Recognition of a VapC45 PIN-like domain by a nanobody

The target, a VapC45 PIN-like domain-containing protein from Micromonosporaceae, possibly represented by a single domain: MRPEFLADRNLGKRVVQVLRAAGESVHTLADVFGEGNAQGVEDESWISYAGSRNWVALTKDRRIRHVTREREAVREHDVMLFALANANLGFADMAGAFLLAMPHIHGICAAKPGGSIWVVQRNGAVERIWPQPREWDLRAWP

The starting binder, a nanobody of 112 residues: EVQLVESGGGLVQAGGSLRLSCVASGITISNRTMAWYRQPPGNERDWVATIVLGMLLYADSVKGRFTVSRDNAKNTLYLQMNSLEPEDTATYYCWDYKLNIWGQGTLVTVSS

Folding the sequences together gives this model.
Amino acid sequence: MRPEFLADRNLGKRVVQVLRAAGESVHTLADVFGEGNAQGVEDESWISYAGSRNWVALTKDRRIRHVTREREAVREHDVMLFALANANLGFADMAGAFLLAMPHIHGICAAKPGGSIWVVQRNGAVERIWPQPREWDLRAWP
Amino acid sequence: EVQLVESGGGLVQAGGSLRLSCVASGITISNRTMAWYRQPPGNERDWVATIVLGMLLYADSVKGRFTVSRDNAKNTLYLQMNSLEPEDTATYYCWDYKLNIWGQGTLVTVSS
Repeated sequence: MRPEFLADRNLGKRVVQVLRAAGESVHTLADVFGEGNAQGVEDESWISYAGSRNWVALTKDRRIRHVTREREAVREHDVMLFALANANLGFADMAGAFLLAMPHIHGICAAKPGGSIWVVQRNGAVERIWPQPREWDLRAWP
Repeated sequence: EVQLVESGGGLVQAGGSLRLSCVASGITISNRTMAWYRQPPGNERDWVATIVLGMLLYADSVKGRFTVSRDNAKNTLYLQMNSLEPEDTATYYCWDYKLNIWGQGTLVTVSS
């Protein structure tokens, strides 16, 4: 079963366009809330909506730093969230990072880890940052 | 068996040009999402350029100097590299998104 994604507005339309062109199912906040309304959407509102649809959240790292509300929404709504480690990449580098990481992201999604936050590196590495992995969690990872 | 085979690397002086080829077998590359990556000596792999349908994307460091193209009749992806700089020295890899497969790479060395 292929995941469906909900892209945070901060990724930009061009990143979404590239991921869609590569064959990924990516929805936007504009798709969900209407073009003019997407700018005012609170972090917990879009994460709650992603959870209601079993969609996987994509964003860039700056939102992870404002932590408590996003983590609470991720936990409460059982959402997997993938964020770019470097929030200052241009759109082409952002798209490249997600494309390179996508096989790993699909594997993580297929393992169904529950509500979790992952960081995507430029080199395609994907690491869970919340909940923090414990030694026994790492051993059991599928 | 699907294979990607890069060629065209070599030693070139700064300011020079090279064209890399990635010949695919076992798949037809038309309309596929494919990319070029490079790994400088002792460093991590860096993204260079991607072709997605009709879109061409370039890393900022190569924009304006490198061009990706595809010849469907020859089943070959190209990377034209102009105005080469010593910082472009790397092993260049071709990558197919759908299959997540890499070629063996071709070494480009740019001397000052």

The site is largely helical and nonpolar. One stretch of the target supplies Gln17, Val18, Ala21 and Ala22, another runs from Phe91 to Pro103, and loops add Glu24 and Asn123. Numbering is sequential along each chain and follows no antibody scheme. All structures and binding effects described here are computed, and none has been tested experimentally.

The binder approaches with both loops and framework. In CDR2, its Val52, Leu53, Met55 and Leu57 cover the first stretch and target Phe91. In CDR3, its Trp95, Tyr97 and Asn100 meet the target between Leu99 and Pro103, while framework Tyr37, Trp47 and Trp102 lie against the same face. Each candidate is compared with the parent sequence, the best design up to that point.

Introducing Ser30Gly in CDR1 and Lys98Arg in CDR3 increases the binder's predicted affinity. Neither position keeps a steady contact with the target before or after, so direct contacts do not explain the gain. Both mutations enter the parent sequence.

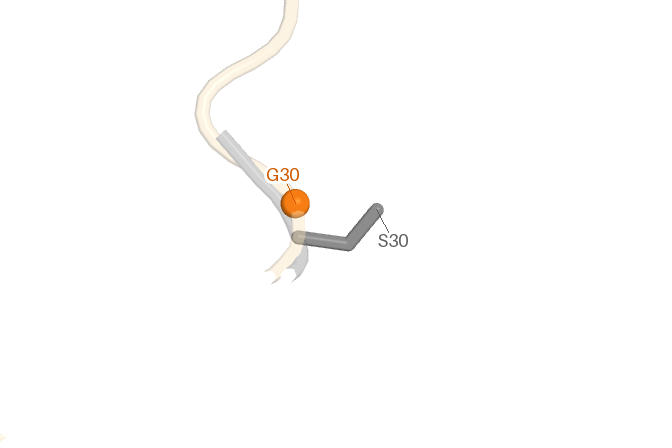
Binder Ser30Gly, with no target residue near enough to draw; close-ups show old side chains in gray, new ones in orange and target residues in blue. The close-ups each come from a single predicted structure, whose polar contacts are dashed; a bond that most other predictions lack is treated as absent in the text.

The candidate carrying Tyr58His in CDR2 and Tyr97Phe shows a large predicted loss of affinity. Either residue at 58 only grazes target Ala92. Phe97 preserves the tyrosine's packing against target Ala22, Leu99 and Met102 but lacks the hydroxyl to hydrogen-bond with Glu24, and binder Trp95 loses touch with target Leu99. The missing bond is a plausible cause, although the mutations are not separated.

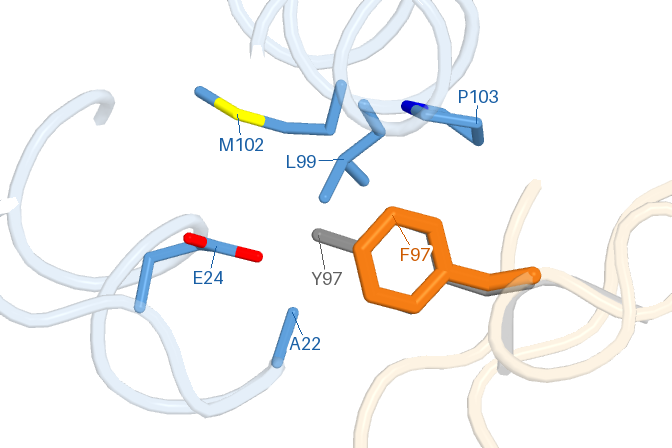
Binder Tyr97Phe beside target Ala22, Glu24, Leu99, Met102 and Pro103.

With Leu57Pro and Tyr58Trp, predicted binding weakens sharply, and the binder can no longer be placed reliably. Leu57 normally rests on target Val18 and Phe91. Proline would shorten that reach and constrain the backbone, while tryptophan adds bulk near target Ala92; either could be responsible.

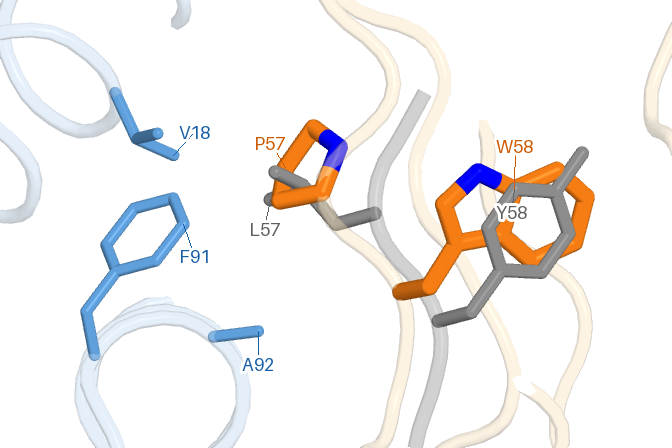
Binder Leu57Pro and Tyr58Trp with target Val18, Phe91 and Ala92.

For Thr33Asp in CDR1 together with Tyr97Val, the prediction is that binding is far down. No dependable complex emerges. Aspartate would put a charge where threonine brushes the nonpolar target residues Ala22 and Leu99, and valine has neither the ring nor the hydroxyl of Tyr97.

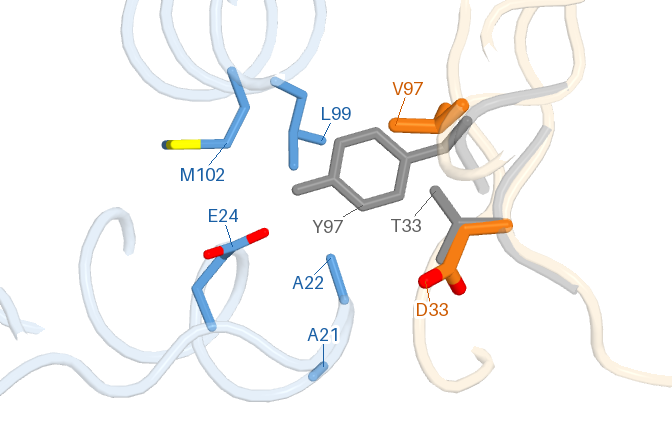
Binder Tyr97Val and Thr33Asp, laid onto the parent's pose, near target Ala21, Ala22, Glu24, Leu99 and Met102.

Introducing Val52Ala and Tyr58Lys greatly decreases predicted affinity and leaves the binding mode uncertain. Val52 sits against target Ala21 and Ala22, where a smaller residue might leave a gap. The simultaneous loss of the ring at 58 may also contribute.

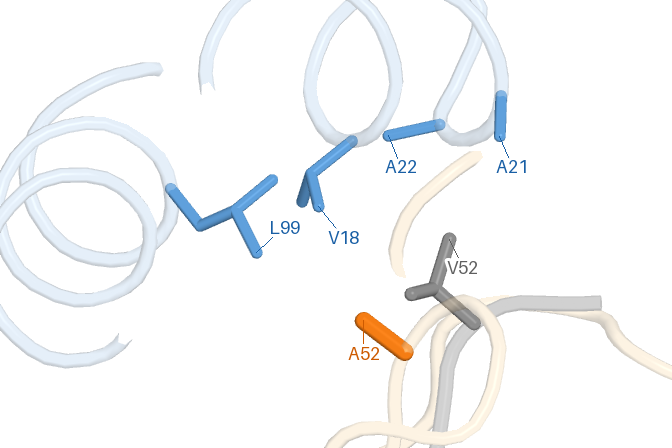
Binder Val52Ala facing target Val18, Ala21, Ala22 and Leu99.

Thr33Ser alone brings a large predicted loss, again without a well-defined complex. This mutation removes just a methyl group from a residue that only skims target Ala22 and Leu99. So light a contact hardly explains the result, and the branched threonine may also support the binder's own structure.

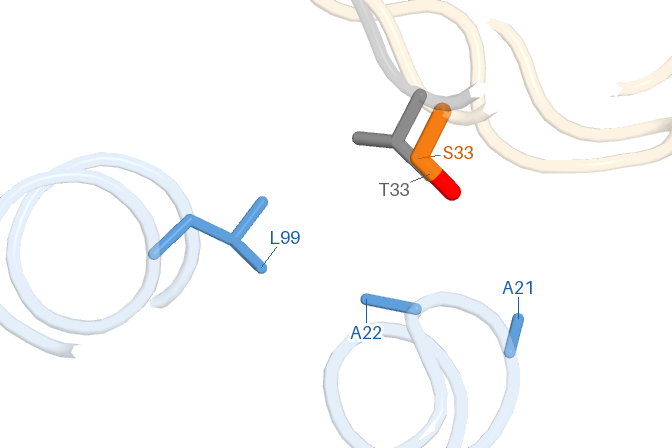
Binder Thr33Ser near target Ala21, Ala22 and Leu99.

With Leu53Arg, predicted binding improves. Leucine offers target Ala21 only nonpolar contact, whereas arginine keeps that contact and adds a hydrogen bond to its backbone. A long hydrocarbon stem ending in a polar group appears to suit this position, and Arg53 joins the parent sequence.

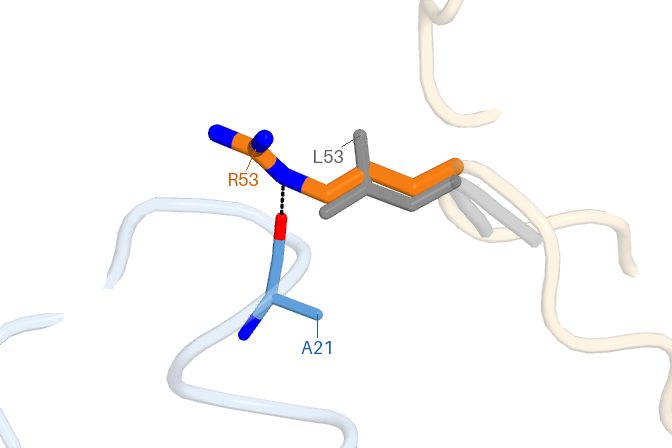
Binder Leu53Arg beside target Ala21.

The call for Tyr97Pro is a steep fall in predicted binding, with no trustworthy placement of the binder. Proline cannot reproduce the ring's coverage of target Ala22, Leu99 and Met102 or the bond to Glu24, and it may distort CDR3. As a single mutation, it shows that a change at 97 can be enough to disrupt the modeled interface.

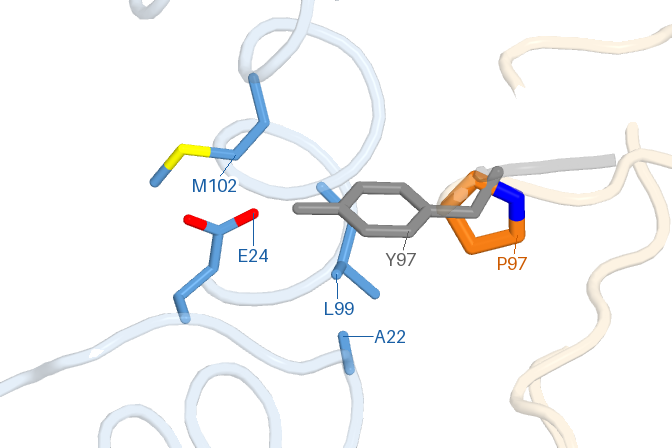
Binder Tyr97Pro with target Ala22, Glu24, Leu99 and Met102.

Introducing Val52Ile and Leu57Ile strongly decreases predicted affinity. Ile52 keeps target Ala21 but trades Ala22 for Val18, which binder Met55 no longer touches. Ile57 retains target Val18 and Phe91 and adds Ala92. In the framework, binder Tyr37 gains a hydrogen bond to the backbone of target Gly96, Trp47 meets the same glycine, and Glu44 presses against target Asn123. These additions may reflect a shifted fit, and they do not translate into a better prediction.

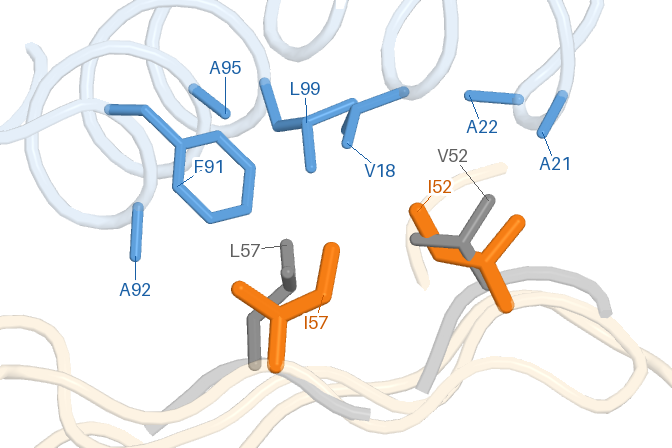
Binder Val52Ile and Leu57Ile among target Val18, Ala21, Ala22, Phe91, Ala92, Ala95 and Leu99.

The candidate with Thr33Glu and Arg53Trp gives a large predicted loss and no settled pose. Glutamate would bring charge toward target Ala22 and Leu99, while tryptophan replaces the flexible chain bonded to target Ala21 with a rigid ring. Given the result for serine, the mutation at 33 might be sufficient.

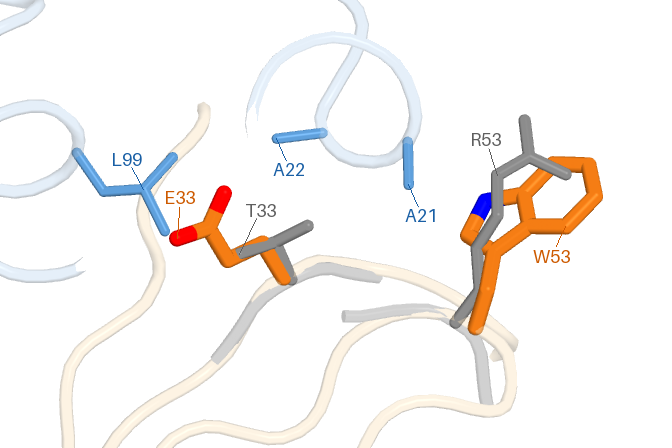
Binder Arg53Trp and Thr33Glu, laid onto the parent's pose, near target Ala21, Ala22 and Leu99.

With Thr50Leu and Leu57Phe, both in CDR2, modeled binding weakens greatly. Leu50 turns a glancing contact with target Leu99 into firm packing, Phe57 still meets target Val18 and Phe91, and binder Asp46 gains a salt bridge to target Arg122. Binder Met55, however, again loses target Val18. The contacts give no clear explanation, though the added bulk may disturb the seating of the loop.

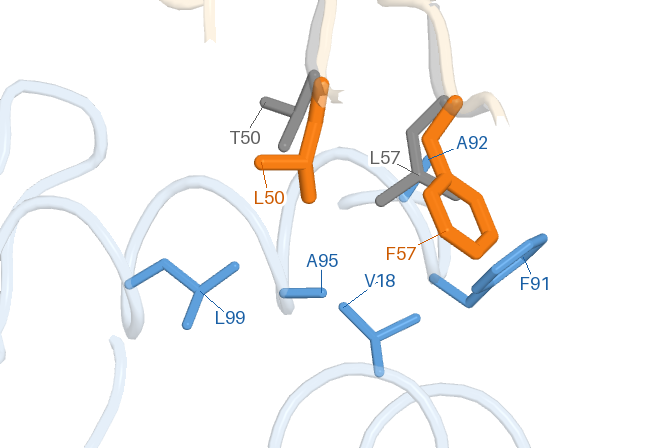
Binder Leu57Phe and Thr50Leu with target Val18, Phe91, Ala92, Ala95 and Leu99.

For Arg53Lys with Gly54Asp, the prediction is that binding is up. Lysine stays against target Ala21 but gives up the backbone hydrogen bond, which therefore seems dispensable. Position 54 has no steady target contact as either residue, while binder Thr33 now settles against target Ala22. The gain cannot be assigned to one mutation, and both pass into the parent sequence.

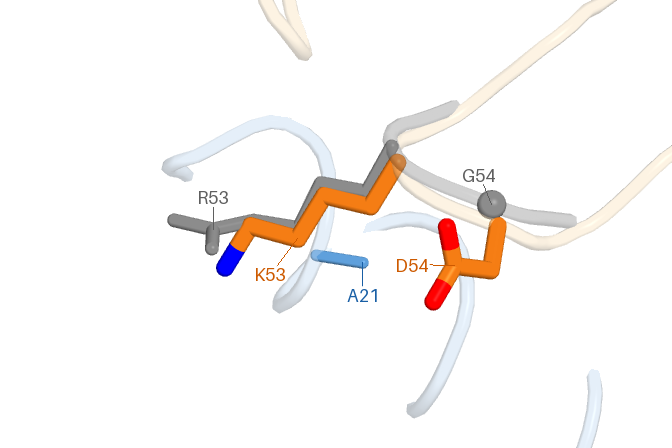
Binder Arg53Lys and Gly54Asp near target Ala21.

Introducing Lys53Ser and Tyr58Lys decreases predicted affinity. Serine loses the contact with target Ala21, while Lys58, like tyrosine, only brushes target Ala92. Binder Thr33 also lets go of target Ala22, and Trp95 of target Leu99, suggesting a looser fit beyond the mutated positions.

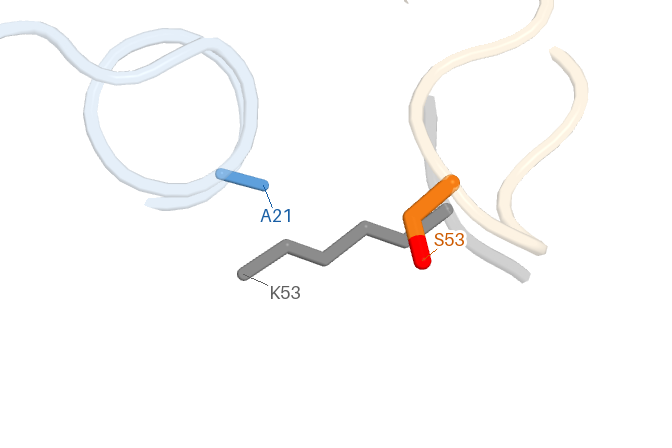
Binder Lys53Ser beside target Ala21.

The single mutation Val52Leu produces a large predicted loss. Leucine keeps target Ala21 and Ala22 and extends to Val18, but binder Thr33 loses its packing against Ala22. Together with the alanine and isoleucine candidates, this suggests a space closely matched to valine.

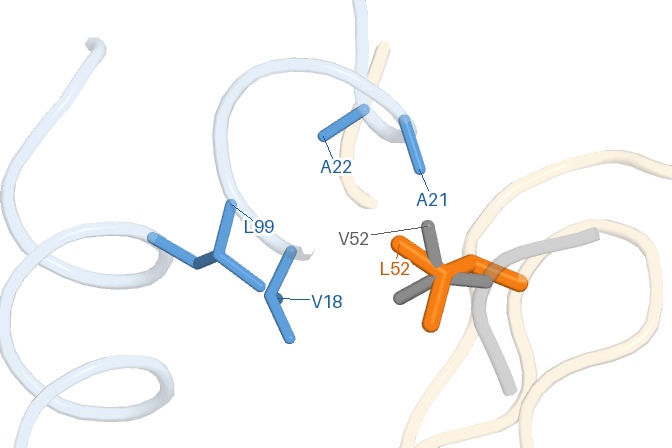
Binder Val52Leu facing target Val18, Ala21, Ala22 and Leu99.

With Tyr58Phe and Tyr97Asn, predicted binding weakens severely. Position 58 remains at the fringe of target Ala92. Asn97 hydrogen-bonds to the backbone of target Leu99 but forfeits the ring's packing and the bond to Glu24, and the Thr33 and Trp95 contacts with target Ala22 and Leu99 lapse. The new bond apparently cannot make up for these losses.

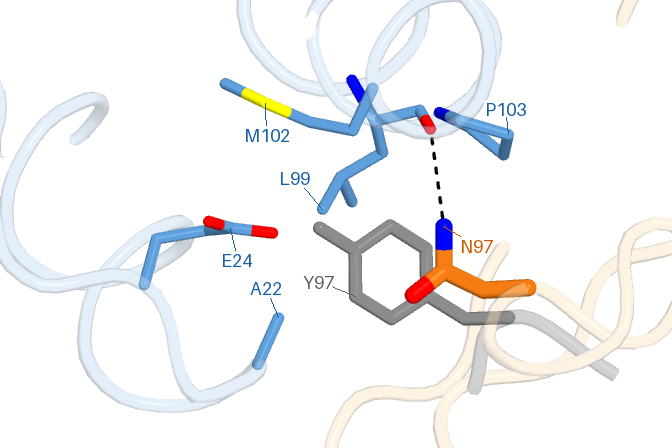
Binder Tyr97Asn with target Ala22, Glu24, Leu99, Met102 and Pro103.

The call for Asn31Gly in CDR1 with Lys53Ala is lower predicted binding. Position 31 makes no lasting target contact in either form, and Ala53 scarcely reaches target Ala21. Binder Thr33 and Trp95 again lose target Ala22 and Leu99, respectively. The resemblance to the Ser53 candidate points toward side-chain length at 53, although both carry a second mutation.

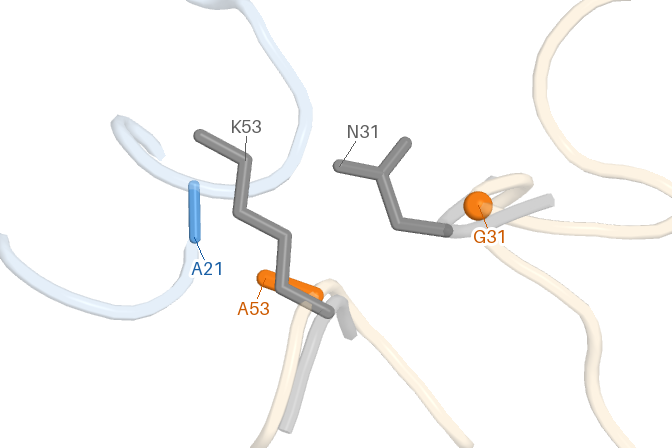
Binder Lys53Ala and Asn31Gly near target Ala21.

Introducing Val52Ile and Tyr97Asp greatly decreases predicted affinity, and no reliable complex is obtained. Isoleucine enlarges the residue facing target Ala21 and Ala22. Aspartate removes the ring at 97 and would place a negative charge near target Glu24, so both mutations are plausible liabilities.

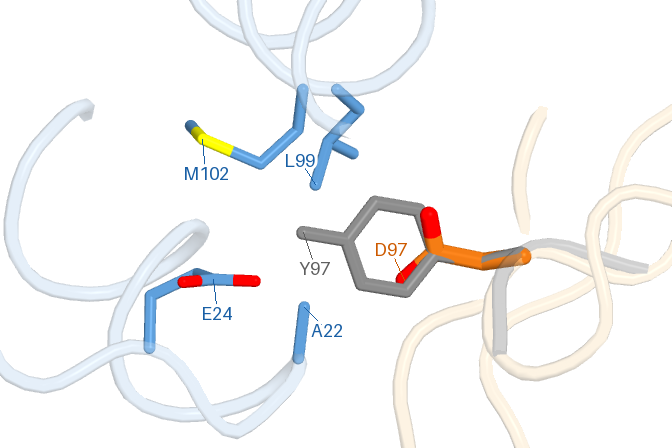
Binder Tyr97Asp, laid onto the parent's pose, near target Ala22, Glu24, Leu99 and Met102.

The best design overall differs from the start by Ser30Gly, Leu53Lys, Gly54Asp and Lys98Arg. It is predicted to bind far better, and its interface is modeled with confidence.

Its sequence is: EVQLVESGGGLVQAGGSLRLSCVASGITIGNRTMAWYRQPPGNERDWVATIVKDMLLYADSVKGRFTVSRDNAKNTLYLQMNSLEPEDTATYYCWDYRLNIWGQGTLVTVSS

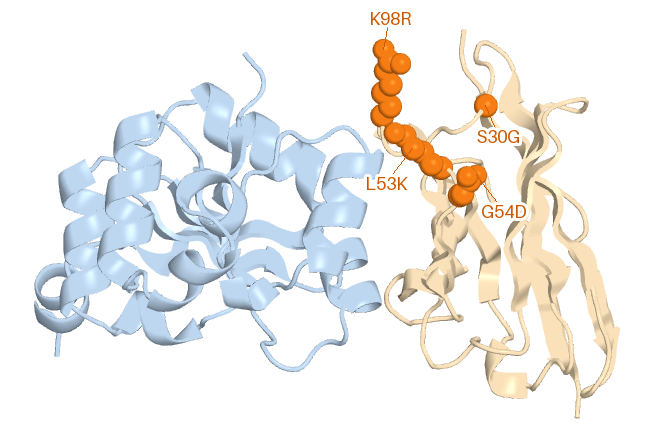
The final complex, with the target in pale blue, the binder in pale orange and side chains that differ from the start as orange spheres.

For this target, the predictions favor a closely fitted nonpolar surface with polar groups at its edges. Binder position 97 is best served by tyrosine, whose ring covers target Ala22, Leu99 and Met102 while its hydroxyl reaches Glu24. Valine at 52 and threonine at 33 suit the patch around target Ala22, and position 53 favors a long, flexible residue such as lysine or arginine against Ala21. Binder Met55 and Leu57 cover target Gln17, Val18 and Phe91.

The remaining contacts are retained but not probed by mutation. Binder Tyr37, Trp95 and Trp102 surround target Leu100, Asn100 meets target Pro103, and Glu44 hydrogen-bonds to target Asn123. Binder Trp47 lies on target Ala92 and Asp93, with the like-charged binder Asp60 close to the latter.

The predictions discourage replacing Tyr97 or Thr33, resizing Val52 and shortening residue 53. Candidates altering Thr50, Leu57 or Tyr58 also fare worse, though always alongside another mutation. Extra bulk or extra contacts alone are no assurance of better predicted binding at this site.